# Design review: a minibinder for Pseudomonas dephospho-CoA kinase

The target is dephospho-CoA kinase from Pseudomonas.

Target sequence: MASEFPEIIGLIGPIRAGKSTVTKYLVERYGYTQASNSDVLRKVLADIGLDQTRDNLGTLGNSIFGIFGNDLIARYRVENLHRGRIVVDGIRYPEELVRYSEVPGFRLLGVDASAGNRFERSVRDSDQFKDKNLTRNKFDEMKYARSEAEVPQLLLKADRVIYNDGSVEQLQLEVDQAIQDWIA

Starting binder: MSPEERFLLEIYAPFLRNDPLARKKAEEVFREVGDEEKAERFSPEHEGEGSEEDILEFLRILAR

All structures and binding outcomes described here are computed predictions, and none has been measured.

## The surface around target Ile48 and Ile64

Trial 1 makes the swap Lys25→Tyr in binder helix 2. With it in place, predicted binding is weaker than for the starting design, which serves as the baseline. Binder Lys25 rests against target Ile48, and a rigid ring may fit there less easily than a flexible lysine. The variant cannot be placed reliably on the target, however, so no new contacts support that reading.

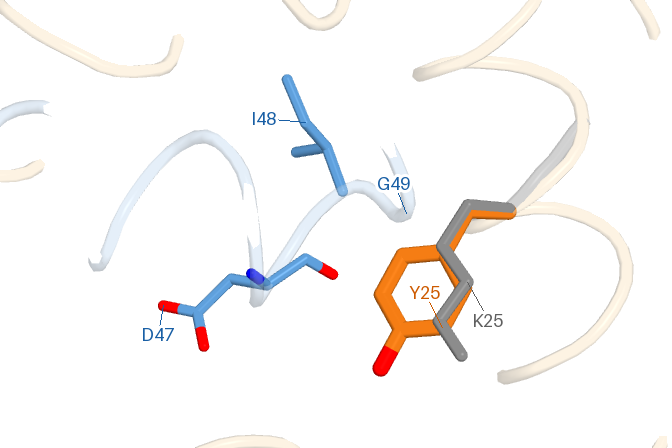
Lys25→Tyr is overlaid on the baseline pose near target Asp47, Ile48 and Gly49, with the old side chain gray, the new one orange and target residues blue. Each close-up shows one of several predicted models, with close polar atoms joined by dashes; the text follows the consensus of the predictions, so the two can differ.

The Tyr12→Leu variant of trial 2 is predicted to show weaker binding than the baseline. In binder helix 1, Tyr12 lies against target Val44, Asp47 and Ile48 and makes a hydrogen bond to the aspartate. The variant's placement is uncertain, but a leucine side chain cannot form that bond, which suggests that hydrophobic contact alone is not enough here.

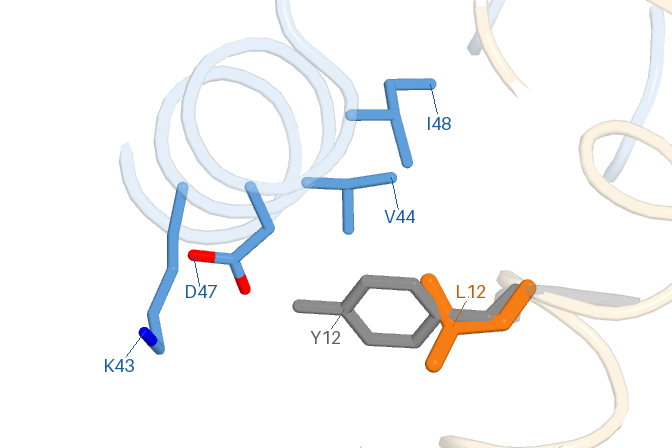
Tyr12→Leu is overlaid on the baseline pose beside target Lys43, Val44, Asp47 and Ile48.

In trial 3 the binder is altered by Pro3→His, Pro14→Trp and Leu16→Trp, all in helix 1. Its predicted grip is thereby loosened. Binder Pro14 sits against target Ile67 and Phe68, while Pro3 only grazes target Tyr76 and Asn80, and Leu16 just reaches target Ile48. Two added indole rings may crowd the interface, but without a dependable model of the complex no single swap can be blamed.

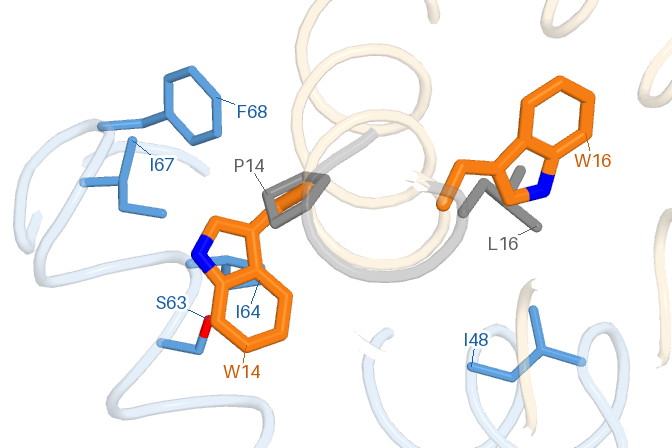
Pro14→Trp and Leu16→Trp are superimposed on the baseline pose with target Ile48, Ser63, Ile64, Ile67 and Phe68.

If the Ile11→Glu swap of trial 4 were made, binding would be expected to weaken. Binder Ile11, in helix 1, nestles against target Val44 and Ile64. No clear binding mode emerges for the variant. The likely difficulty is that a carboxylate would have to shed water between two hydrocarbon side chains that offer it no polar partner.

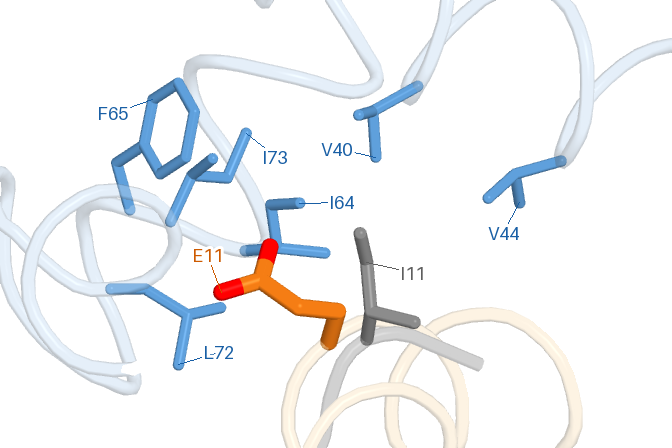
Ile11→Glu is shown on the baseline pose among target Val40, Val44, Ile64, Phe65, Leu72 and Ile73.

With Phe15→Met in place in trial 5, modelled binding is weaker than for the baseline. Binder Phe15, a turn beyond Ile11, contacts target Ile48 and Leu60. Methionine is also hydrophobic, so the patch may prefer the broad, rigid face of a ring to a thin, mobile chain. Where the methionine would settle remains unresolved.

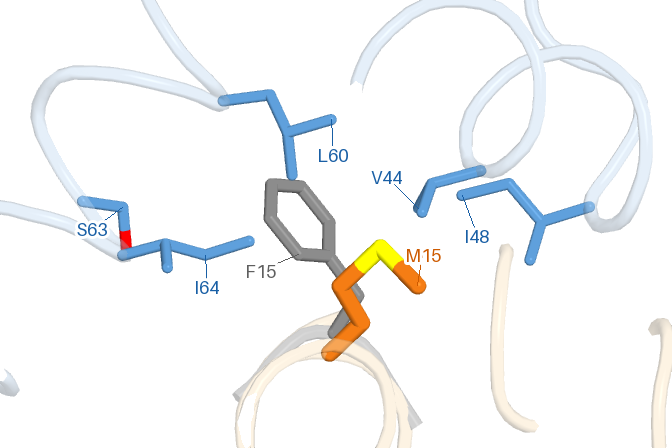
Phe15→Met is shown with target Val44, Ile48, Leu60, Ser63 and Ile64.

The trial 6 variant, combining Pro3→Glu, Tyr12→Gln and Ala22→Ile, is expected to bind more weakly than the baseline. Binder Pro3 is peripheral, but Tyr12 supplies the hydrogen bond to target Asp47, and Ala22 in binder helix 2 sits against target Ile48. Losing the tyrosine or overfilling the alanine's space could each matter, and the variant yields no trustworthy complex to help distinguish them.

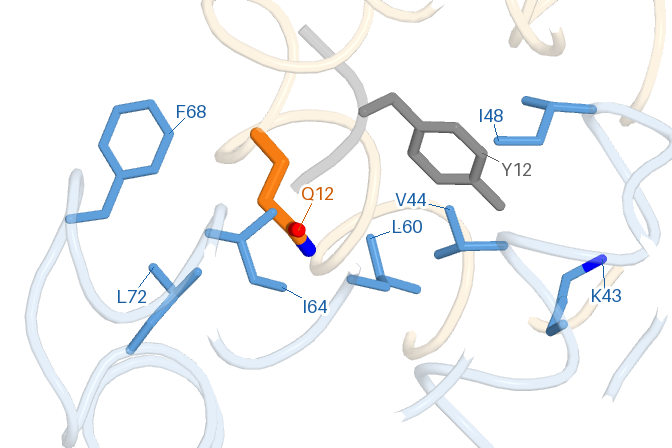
Tyr12→Gln from trial 6 is overlaid on the baseline pose with target Lys43, Val44, Ile48, Leu60, Ile64, Phe68 and Leu72.

Trial 7 alters the binder by Tyr12→Gln alone. Its computed grip loosens, so this swap is harmful even without its trial 6 companions. Glutamine can donate a hydrogen bond, but it is shorter than tyrosine and may be unable to reach target Asp47 while also covering Val44 and Ile48. Its own contacts are too uncertain to check this.

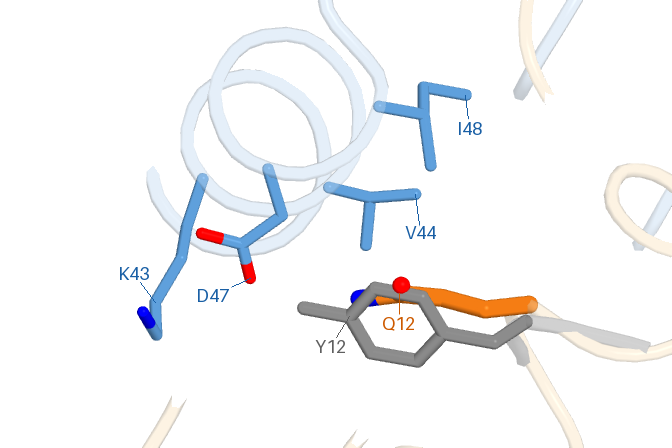
Tyr12→Gln alone is overlaid on the baseline pose beside target Lys43, Val44, Asp47 and Ile48.

## The flanks at target Phe68 and Asp47

If Glu4→Met, Pro14→Asn and Lys25→Tyr were made together, as in trial 8, binding would be expected to suffer. In the baseline, these binder positions touch target Tyr76, the Ile67 and Phe68 pair, and Ile48, respectively. The variant has no well-defined position on the target. Since Lys25→Tyr is unfavorable by itself, the result says little about the other two swaps, and the starting design remains the baseline.

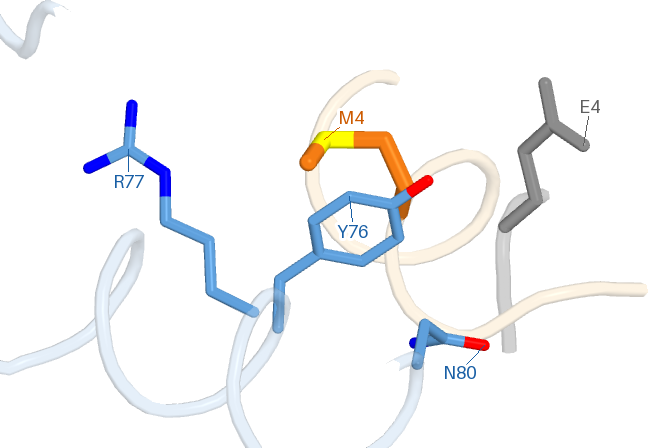
Glu4→Met is superimposed on the baseline pose near target Tyr76, Arg77 and Asn80.

With Pro14→His, Leu21→Ile and Leu62→Arg in place in trial 9, predicted binding is far stronger than for the baseline. Binder His14 keeps the proline's contacts with target Ile67 and Phe68, and Ile21 keeps the leucine's contact with target Leu50. The clearest change is in binder helix 4. Where Leu62 simply leans on target Asp47, Arg62 hydrogen bonds to the backbone of target Ala46, Asp47 and Ile48 and also lies against Ile48.

These residues end a target helix, where exposed carbonyl oxygens generally suit a positively charged donor. Removing a proline may also steady binder helix 1, so the gain cannot be assigned to one swap. Elsewhere, binder Glu4 gains a hydrogen bond to target Tyr76, and binder Leu8 and Phe58 meet target Lys43 and Ile48, respectively. Binder Phe7 loses target Ile73, and binder Ala22 and Lys25 lose target Ile48. All three swaps enter the baseline.

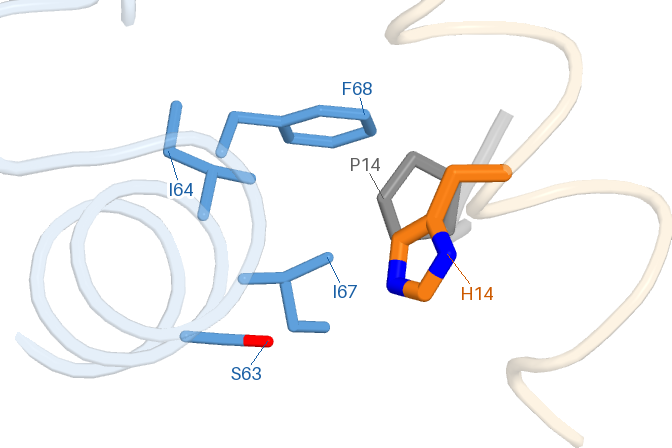
Pro14→His is shown with target Ser63, Ile64, Ile67 and Phe68.

The Tyr12→Lys variant of trial 10 is predicted to bind far more strongly than this new baseline. Binder Lys12 retains the tyrosine's contacts with target Val44, Asp47 and Ile48, and replaces the hydrogen bond to Asp47 with a salt bridge. Lysine seems to offer a combination that leucine and glutamine lack: a long hydrocarbon stem and a tip that reaches the acid. Those two are tested on the starting design, though, so the comparison is imperfect.

Binder Phe7 also regains target Ile73, binder Phe15 reaches target Thr59, and binder Leu59 meets target Asp47, while the bond from binder Glu4 to target Tyr76 disappears. Lys12 is carried forward.

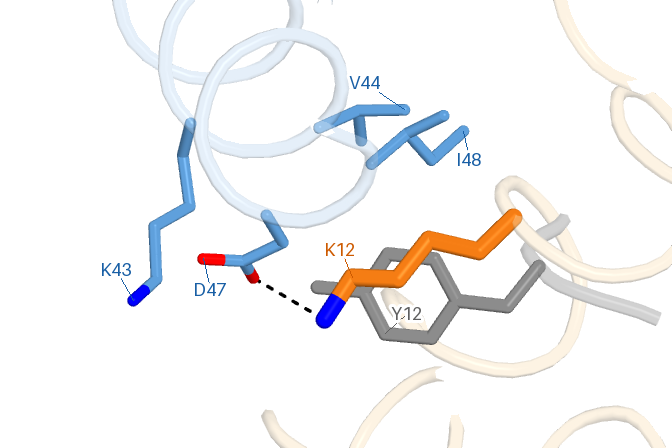
Tyr12→Lys is shown beside target Lys43, Val44, Asp47 and Ile48.

## The binder's C-terminal end

In trial 11 the binder is altered by Arg64→Gln, and its predicted grip stays about as it was. Neither side chain makes a lasting contact with the target from this terminal position, which probably explains why the charge matters so little. The baseline keeps Arg64.

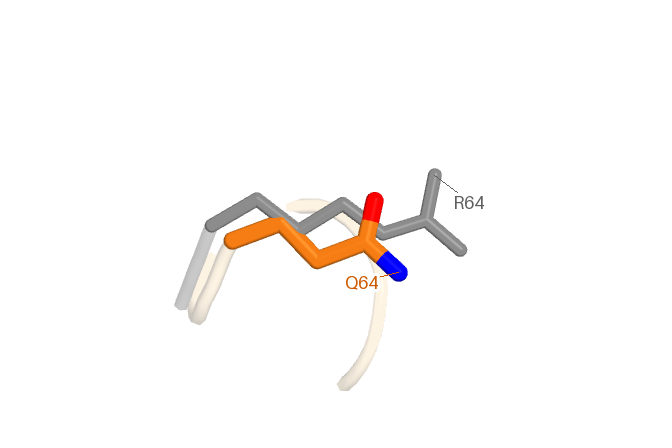
Arg64→Gln is shown with no target residue near enough to draw.

If the Phe58→His swap of trial 12 were made, predicted binding would be severely compromised. Phe58 in binder helix 4 presses against target Ile48, whereas the smaller, more polar histidine only brushes it. Binder Arg62 loses its hydrogen bond to the backbone of target Ile48, binder His14 loses one that it makes to target Ser63 in the baseline, and binder Phe15 trades target Thr59 for Ile64. The phenyl ring may therefore both cover a hydrophobic side chain and help hold the polar contacts in register.

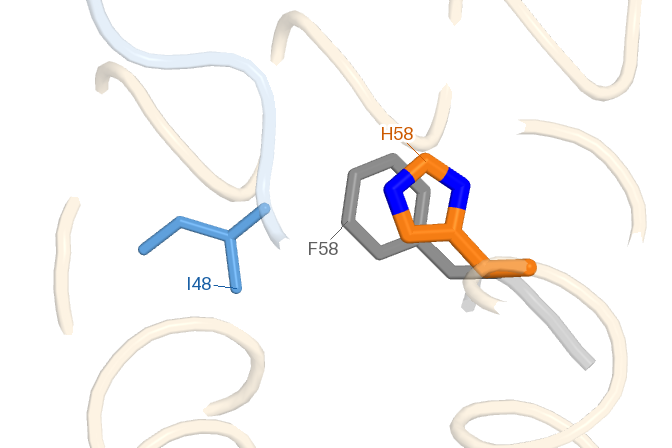
Phe58→His is shown next to target Ile48.

With Leu8→Trp, His14→Tyr and Phe58→Gln in place in trial 13, computed binding is far weaker than for the baseline. Before the swaps, binder Leu8 touches target Lys43, binder Phe58 covers target Ile48, and binder His14 bonds to target Ser63 while resting against Ile64, Ile67 and Phe68. The variant gives no reliable bound structure. A polar residue at binder position 58 is a plausible cause, given trial 12, but the two enlarged side chains could also contribute. None of these swaps is kept.

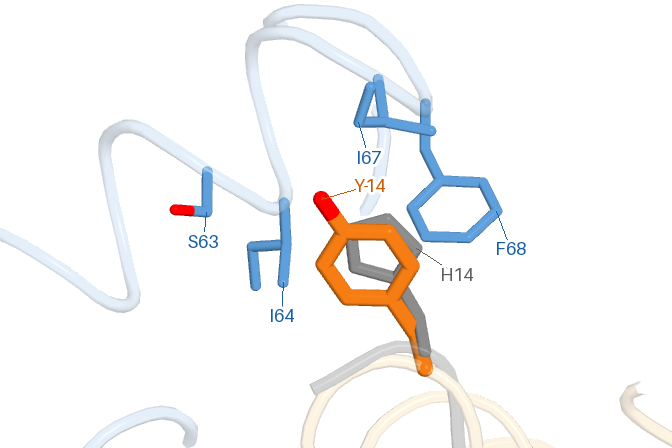
His14→Tyr is shown with target Ser63, Ile64, Ile67 and Phe68.

## The edges at target Thr59 and Tyr76

The Asp19→Ser variant of trial 14 is expected to bind more strongly than the baseline. From this binder loop, aspartate and serine alike only skim target Thr59, so the direct contacts do not explain the gain. Binder His14 adds packing against target Ser63 and binder Lys25 returns to target Ile48, while binder Leu59 leaves target Asp47. A small, neutral residue may let the adjoining helices settle differently. Ser19 joins the baseline.

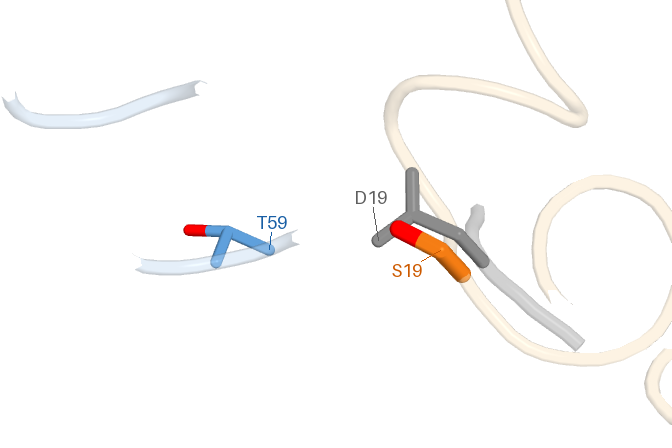
Asp19→Ser is shown near target Thr59.

In trial 15 the binder is altered by Phe7→Val, which greatly loosens its modelled grip. Phe7 in binder helix 1 lies across target Leu72, Ile73 and Tyr76, but valine makes only glancing contact with target Leu72, Arg75, Tyr76 and Glu79. It appears too short to fill the ring's place. Binder Leu8 picks up target Tyr76, and binder His14 gains a bond to the backbone of target Ser63 while losing Ile64, but these shifts evidently do not compensate. Phe7 stays.

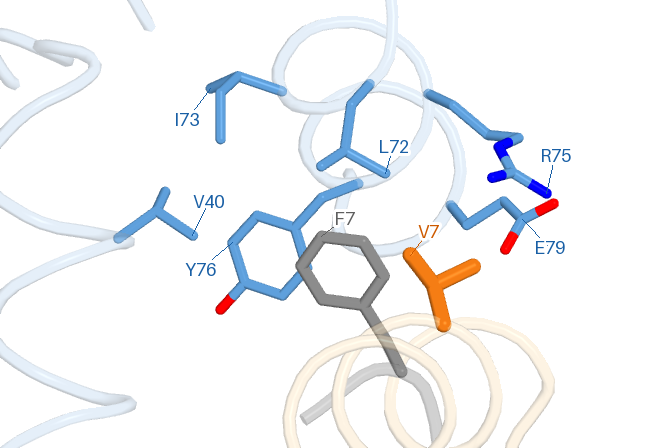
Phe7→Val is shown with target Val40, Leu72, Ile73, Arg75, Tyr76 and Glu79.

## The whole interface

The best design is that of trial 14, carrying Tyr12→Lys, Pro14→His, Asp19→Ser, Leu21→Ile and Leu62→Arg. It is predicted to bind far more strongly than the starting design, and its interface is modelled with confidence.

Final binder: MSPEERFLLEIKAHFLRNSPIARKKAEEVFREVGDEEKAERFSPEHEGEGSEEDILEFLRIRAR

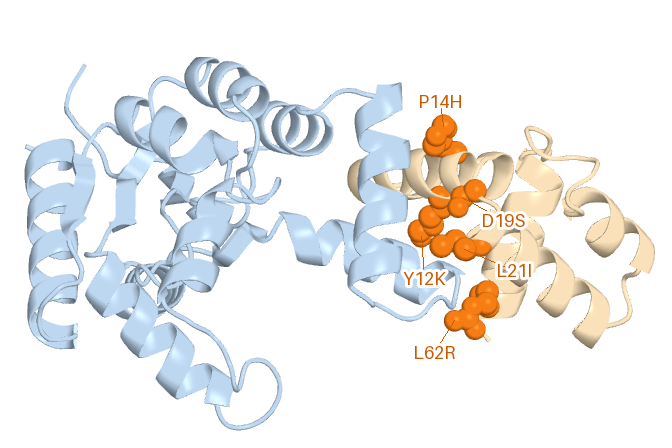
The final complex is shown with the target pale blue, the binder pale orange and the side chains that differ from the start as orange spheres.

The predictions favor a substantial hydrophobic face on the binder: Phe7 against target Leu72, Ile73 and Tyr76; Ile11 against target Val44, Ile64 and Leu72; Phe15 against target Ile48 and Leu60; and Phe58 against target Ile48. Single swaps argue against shortening position 7, charging position 11, replacing the ring at 15 with a flexible chain, or making 58 polar.

Around that face, they favor long, positively charged side chains near the end of the target helix. Binder Lys12, paired with target Asp47, has the most direct support, while leucine and glutamine are disfavored there. Binder Arg62 on the target backbone and His14 at target Ser63 are supported only as a group with Ile21. At the binder's margins, the predictions prefer lysine to tyrosine at 25 and serine to aspartate at 19, and they accept either arginine or glutamine at 64.